The target is a DUF6318 domain-containing protein from Arthrobacter, possibly a single domain of it, and the binder is a nanobody.

Target sequence: MQSKEGLEAFARYWYDLINYGFETGDVDPIKAISGPECVVCDNFYRMVASGYKDEDWISGGALVVQGVSSEYVLTPEGRYQVLIQNAQEASEYYGPGVFYGTREGYPEPGVQIIEARYRADGWYAERVDTISG

Starting nanobody: EVQLVESGGGVVQPGGSLRLSCAASGSVSSNNIMAWYRQAPGKQRELVALIWPRGGTFSADSVKGRFTISRVNAKDTVYLQMNSLRPEDTALYYCYMYQREGDRAYSYWGQGTLVTVSS

Computed backbone of the complex, before any changes:
Amino acid sequence: MQSKEGLEAFARYWYDLINYGFETGDVDPIKAISGPECVVCDNFYRMVASGYKDEDWISGGALVVQGVSSEYVLTPEGRYQVLIQNAQEASEYYGPGVFYGTREGYPEPGVQIIEARYRADGWYAERVDTISG
Amino acid sequence: EVQLVESGGGVVQPGGSLRLSCAASGSVSSNNIMAWYRQAPGKQRELVALIWPRGGTFSADSVKGRFTISRVNAKDTVYLQMNSLRPEDTALYYCYMYQREGDRAYSYWGQGTLVTVSS
């Protein structure tokens, strides 16, 4: 929906697709709604590719959305901004009969900003930045 | 480049109040996001409250109903009104600004102002 509520719902859905990637190794859904200016995405794509190489997999790593906020106002670049407060669980890396180790998440919440555009096929995350804490 | 200068920290008894101020100077745009973060000894820095350019706010659950963020854009200044203070609010409080400058996004931090809540 092209609205404040729709934008904020999209932001939560965006993180659902991130979690889907950690759970399954499939990043095509998140790539379909995310642009090349998403540095957070590039790091995520590499992490999942490494963790799911061959018959390896990742356990954990879930992003937990704790808050979403937007003003629903266009920036000069023609985008809408939405802030997300989230935390990330630790992840464990496995292969058949082997445990490679643990990657620390961020249990203390951080803040990210999505700059999104409404396209004919729905919302699209053109840029995602971490707002440092 | 933006500089942020915090003030208003101090020592206060539990249940007391303080008002923090943060003045921004330099290349401040009209569409910046300002916030207060805090860091207690031995803990990670955490968001306390955030304010959008047009006055919308977003606060941590731990401070809702007690802390209020506000801004005066003509002065490029953000405030944090802290009421019903508790010992666990003791921390170094940092002013923060996020703004776009062309194609890039920048984060600016103040030096921090200390708030101590002790009986």

The site spans target strands carrying Ser69, Leu83, Val111, Ile113, Glu115 and Asp129, plus loops around Glu71 and Ile131. Numbering is sequential along each chain, rather than following an antibody scheme.

All structures and binding effects here are computed estimates that experiments would have to confirm. Each design makes substitutions in the parent, the best nanobody so far.

## Design 1

What follows from Trp52 to Asn, Tyr96 to Asp, Arg100 to Trp and Ala105 to Tyr? The modelled interface deteriorates sharply, and no reliable pose emerges. In the parent, Trp52 in CDR2 covers the target's Ser69 to Glu71 and Leu83, while in CDR3 Tyr96 rests on target Ile131 and Arg100 pairs with target Glu115. Small polar residues at 52 and 96 may sacrifice too much packing.

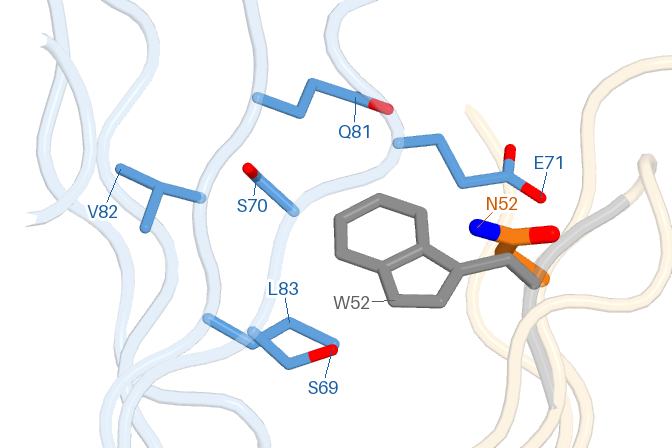
Trp52 to Asn, laid onto the parent's pose, with the old side chain gray, the new one orange and target residues including Ser69, Glu71 and Leu83 blue. Here and below, any dashes link polar atoms that lie close in one sampled model; the description keeps to bonds found in a majority of the models.

## Design 2

How does the nanobody fare with Tyr98 to Val and Ser107 to Gly, both in CDR3? The modelled interaction gets much weaker, with no dependable pose. Ser107 has no stable contact to lose, whereas Tyr98 lies against the target's Ile113 and Ile131 and hydrogen-bonds to its Asp129. Valine's shorter reach is the likelier cause.

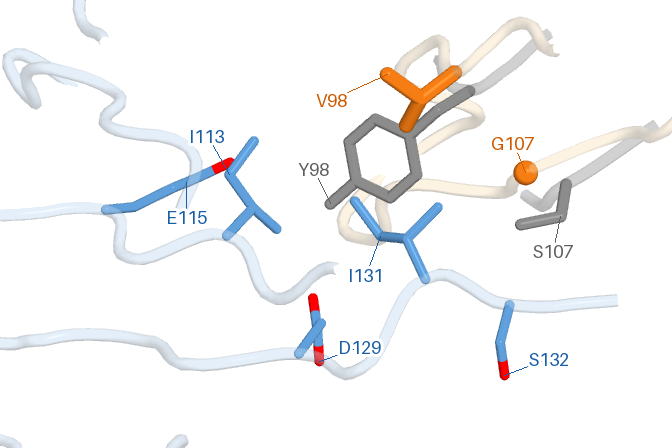
Tyr98 to Val and Ser107 to Gly, with target Ile113, Asp129 and Ile131.

## Design 3

What do Gly56 to Val and Tyr96 to Lys do? They are computed to be highly unfavorable, leaving the pose uncertain. The parent's Gly56 bonds through its backbone to target Glu71. Branched valine may strain this part of CDR2, and lysine would bring a charge to the target's nonpolar Ile131.

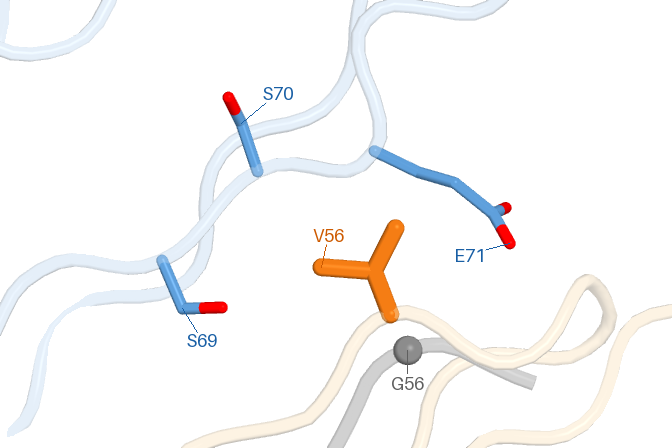
Gly56 to Val, with target Ser69, Ser70 and Glu71.

## Design 4

What happens with Trp52 to Met and Ser107 to His? The modelled interface improves greatly, and this design becomes the parent. Met52 gives up tryptophan's hydrogen bond to target Ser69 but still touches Glu71 and Leu83. His107 reaches the target's Ser132 and Gly133, bonding to the latter's backbone, where serine made no lasting contact. A flexible side chain at 52 and a new anchor at 107 may both help.

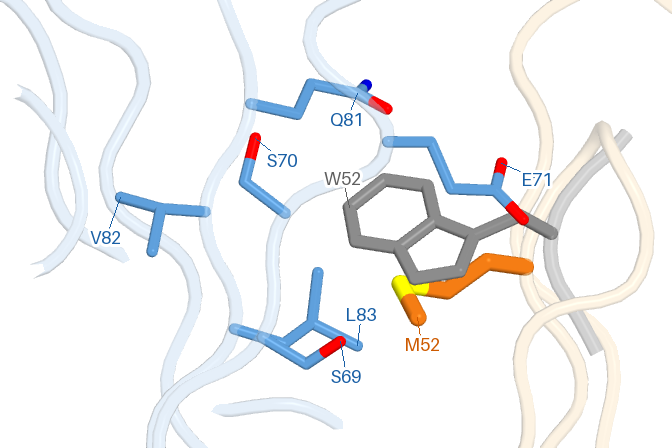
Trp52 to Met, with target Ser69, Glu71, Gln81 and Leu83.

## Design 5

How do Asn31 to Gln, Phe58 to His, Arg100 to Thr and Gly102 to Leu affect the prediction? Together they are expected to reduce affinity. Gln31 in CDR1 loses asparagine's contacts with target Thr75 and Gln81, and His58 bonds to target Gln85 but leaves Ser69 and Leu83. Thr100 replaces salt bridges to target Glu115 and Asp129 with a hydrogen bond to Glu115. Leu102's new backbone bond to target Glu77 apparently cannot offset the losses.

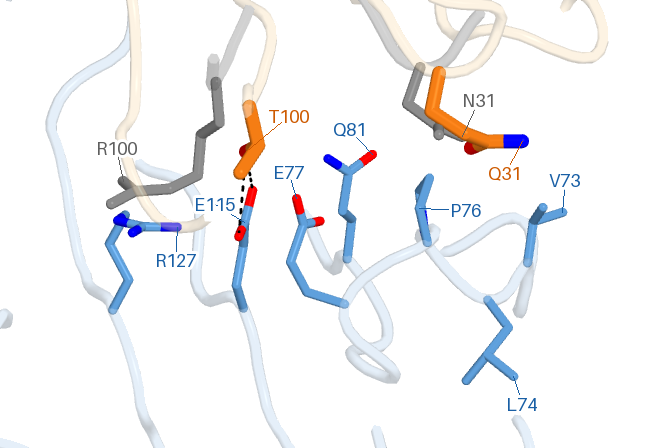
Arg100 to Thr and Asn31 to Gln, with target Val73, Gln81, Glu115 and Arg127.

## Design 6

What is the effect of Ala105 to Thr with His107 to Ser? The modelled interaction gets far weaker. Thr105 gains a hydrogen bond to target Asp129, but Ser107 lets go of the target's Ser132 and Gly133. Met52 is still present, which suggests that histidine contributes to the parent's advantage.

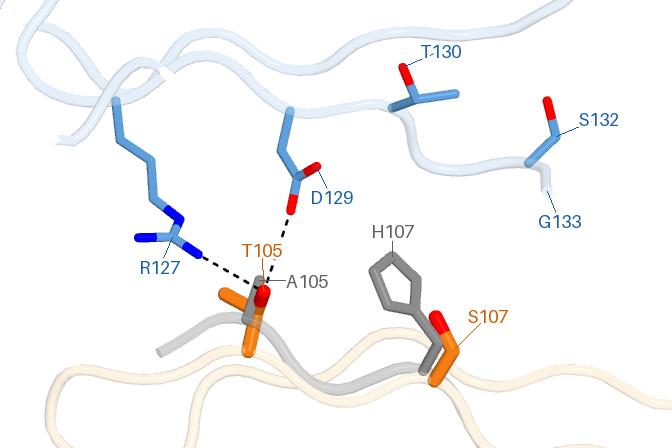
His107 to Ser and Ala105 to Thr, with target Asp129, Ser132 and Gly133.

## Design 7

Where do Pro53 to His and Arg54 to Ala lead? This CDR2 pair is computed to be unfavorable. Position 53 hardly meets the target with either residue. Ala54 keeps the backbone bond to target Glu71 but cannot reach Val73 as arginine does. That lost packing, or the loss of proline's rigidity, could explain the result.

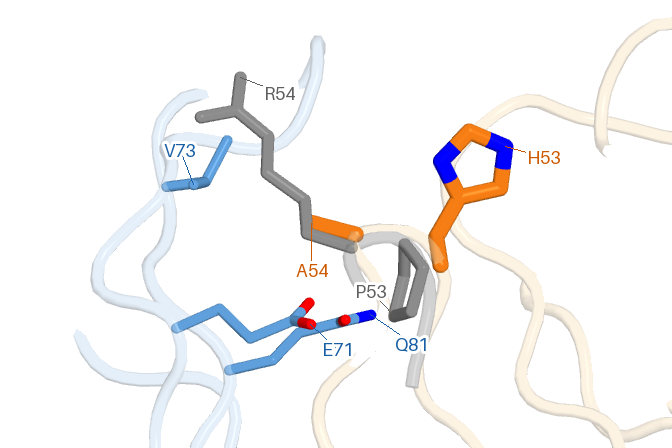
Arg54 to Ala and Pro53 to His, with target Glu71, Val73 and Gln81.

## Design 8

What comes of Phe58 to Met and Tyr96 to Leu? The modelled interaction gets stronger, and both substitutions are carried forward. Met58 keeps phenylalanine's contacts with target Ser69, Leu83 and Gln85 and adds Gly67, perhaps because a flexible chain follows the strands more closely. Leu96 stays on target Ile131 but gives up tyrosine's bond to the Ser132 backbone. The binder's His107 now engages Ile131 too.

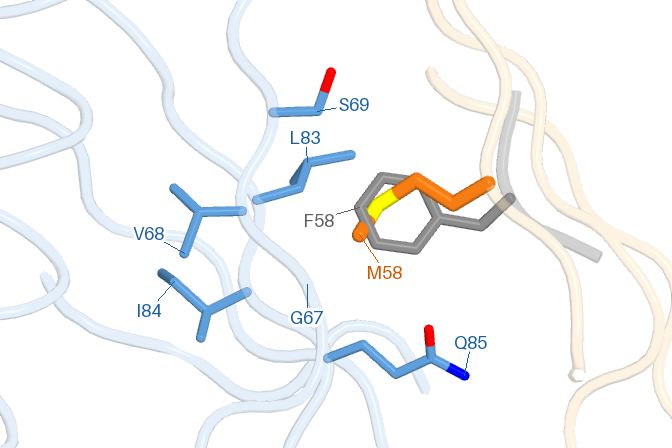
Phe58 to Met, with target Gly67, Ser69, Leu83 and Gln85.

## Design 9

How does the interface respond to Met52 to Trp and Met58 to Phe? In the model it deteriorates markedly. Trp52 regains its broad footprint and its bond to target Ser69, while Phe58 lacks methionine's contacts with target Gly67 and Leu83. The binder's His107 also loses its bonds to the target backbone. The rigid rings may shift how the whole nanobody sits.

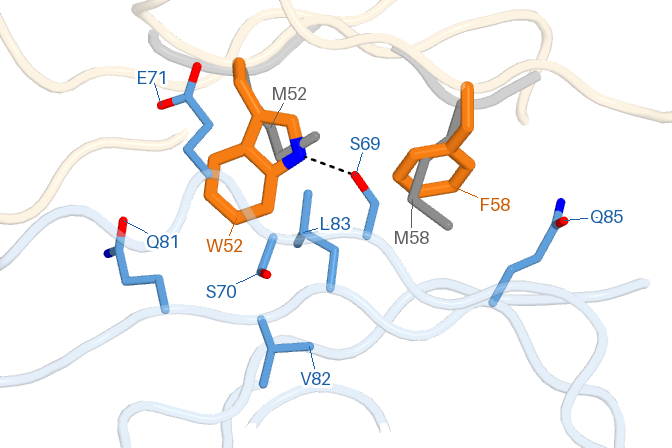
Met52 to Trp and Met58 to Phe, with target Ser69, Glu71, Leu83 and Gln85.

## Design 10

What about Met52 to Tyr with Ser59 to Leu? The pair is expected to reduce affinity substantially. Tyr52 touches the same target residues as methionine and adds hydrogen bonds to the backbone of Ser69 and Leu83. Position 59 only grazes target Gln85 before and after. The contacts do not explain this outcome.

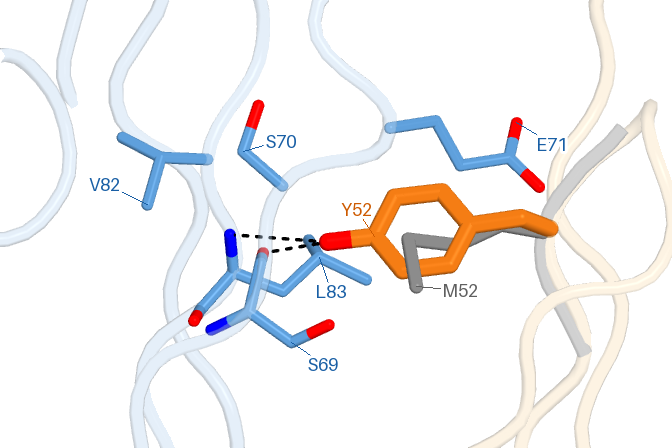
Met52 to Tyr, with target Ser69, Glu71 and Leu83.

## Design 11

What results from Gly55 to Ser, Tyr98 to Val, Arg100 to Val and Ala105 to Leu? The modelled interaction gets much weaker. Ser55 preserves the backbone bond to target Glu71, and Leu105 gains contact with target Asp129. However, Val98 no longer reaches target Ile113, and Val100 has no polar group to replace the salt bridge to target Glu115. These CDR3 losses probably outweigh the gain.

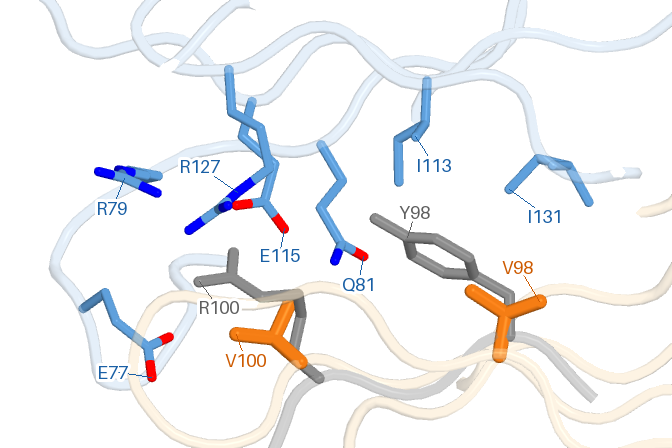
Arg100 to Val and Tyr98 to Val, with target Ile113, Glu115 and Ile131.

## Design 12

How do Asn31 to Leu, Gly56 to Ser, Arg100 to Thr and Asp103 to Gly play out? They are expected to enhance affinity, and this design becomes the parent. Leu31 settles on target Val73 and Thr75, where asparagine had drifted away. Ser56 adds a side-chain hydrogen bond to target Glu71. Thr100 trades the salt bridge to target Glu115 for a hydrogen bond and removes a positive charge near the target's Arg79 and Arg127. Gly103 forms backbone bonds to target Glu77 and Arg127, where aspartate made little contact. No single substitution can claim the gain, and Thr100 also appears in the unfavorable design 5.

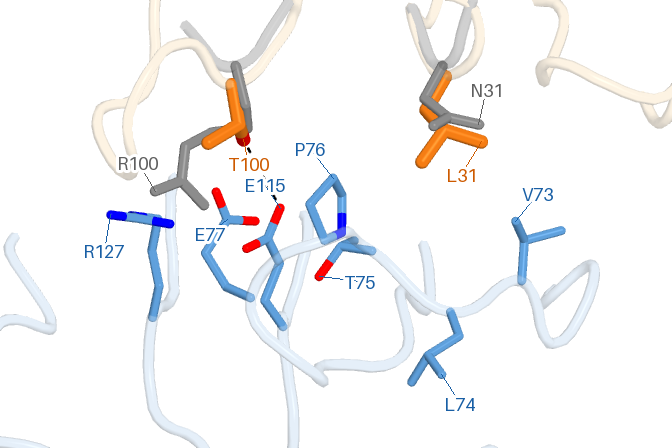
Arg100 to Thr and Asn31 to Leu, with target Val73, Thr75, Glu115 and Arg127.

## Design 13

What is predicted for Arg54 to Gly, Ser56 to Gly, Leu96 to Tyr and His107 to Ser? The modelled interface deteriorates severely. The glycines keep their backbone bonds to target Glu71 but lose side-chain contacts with it and Val73. Ser107 abandons the target's Thr130 to Gly133. Tyr96 recovers its bond to the backbone of target Ser132, which seems too little to compensate.

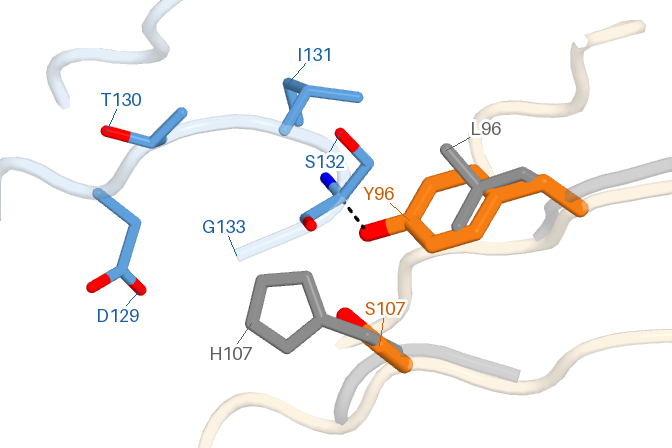
His107 to Ser and Leu96 to Tyr, with target Thr130, Ile131, Ser132 and Gly133.

## Design 14

What happens when Gly55 to Arg accompanies Tyr98 to Val? The combination is computed to be strongly unfavorable. Arg55 keeps the backbone bond to target Glu71 without forming a salt bridge. Val98 loses the target's Ile113 and Asp129 and only brushes Ile131, which the binder's Ile33 and Leu96 also release. Tyrosine may therefore support the surrounding hydrophobic cluster.

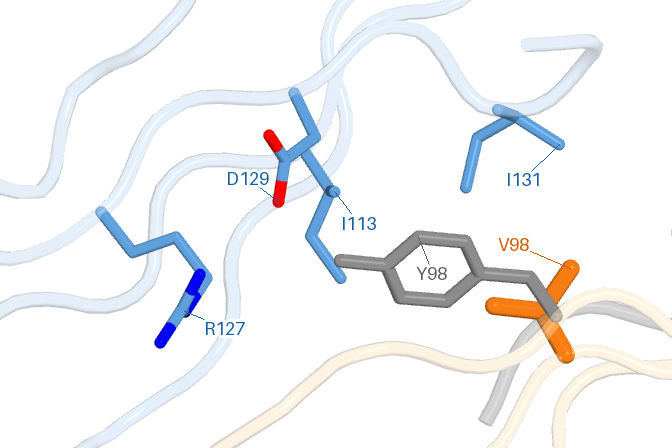
Tyr98 to Val, with target Ile113, Asp129 and Ile131.

## Design 15

How do Met52 to Val, Pro53 to Arg, Ala105 to Glu and His107 to Gln compare with the parent? The modelled interaction gets considerably weaker. Val52 falls short of target Leu83, and Arg53, like proline, scarcely touches the target. Glu105 gains a salt bridge to target Arg127 but sits near the like-charged Asp129. Gln107 still bonds to the target backbone yet loses packing on Ser132 and Gly133. Reduced packing and charge repulsion are both plausible causes.

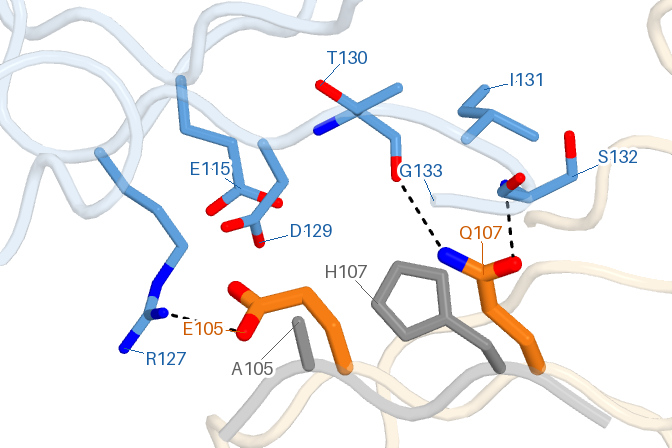
His107 to Gln and Ala105 to Glu, with target Arg127, Asp129, Ser132 and Gly133.

## What this target wants

The best design overall is design 12, with a confidently predicted interface and a much stronger modelled interaction than the start. It carries Leu31, Met52, Ser56, Met58, Leu96, Thr100, Gly103 and His107.

Final nanobody: EVQLVESGGGVVQPGGSLRLSCAASGSVSSLNIMAWYRQAPGKQRELVALIMPRGSTMSADSVKGRFTISRVNAKDTVYLQMNSLRPEDTALYYCLMYQTEGGRAYHYWGQGTLVTVSS

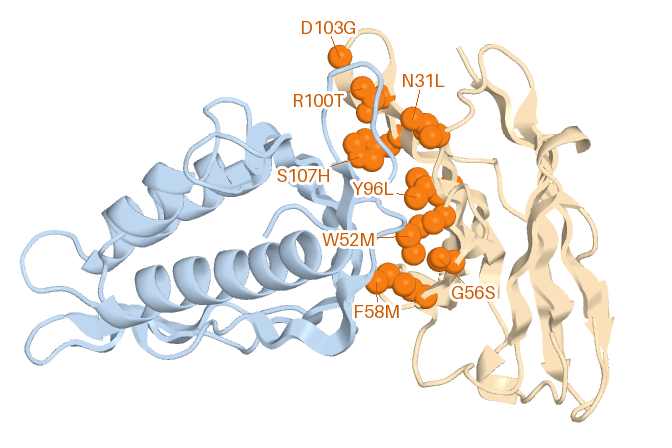
The final complex, with the target pale blue, the binder pale orange and side chains that differ from the start as orange spheres.

Because substitutions always come in groups, each preference is an inference. The predictions favor flexible, nonpolar methionines at binder positions 52 and 58 over target Leu83, and a CDR2 loop that holds target Glu71 through its backbone and a small polar Ser56. Arg54 and Leu31 supply the reach to cover target Val73.

Around target Ile131, the predictions favor leucine at binder position 96, a tyrosine at 98 that extends to target Ile113, and a histidine at 107 that both packs and hydrogen-bonds along the end of the target chain. A polar residue at 100 suits target Glu115, and glycine at 103 accompanies backbone bonds to target Glu77 and Arg127.

The predictions argue against aromatic or short side chains at binder position 52, charges at 96, valine at 98 and serine at 107. They also give little reason to add a hydrogen bond or salt bridge at the expense of existing packing.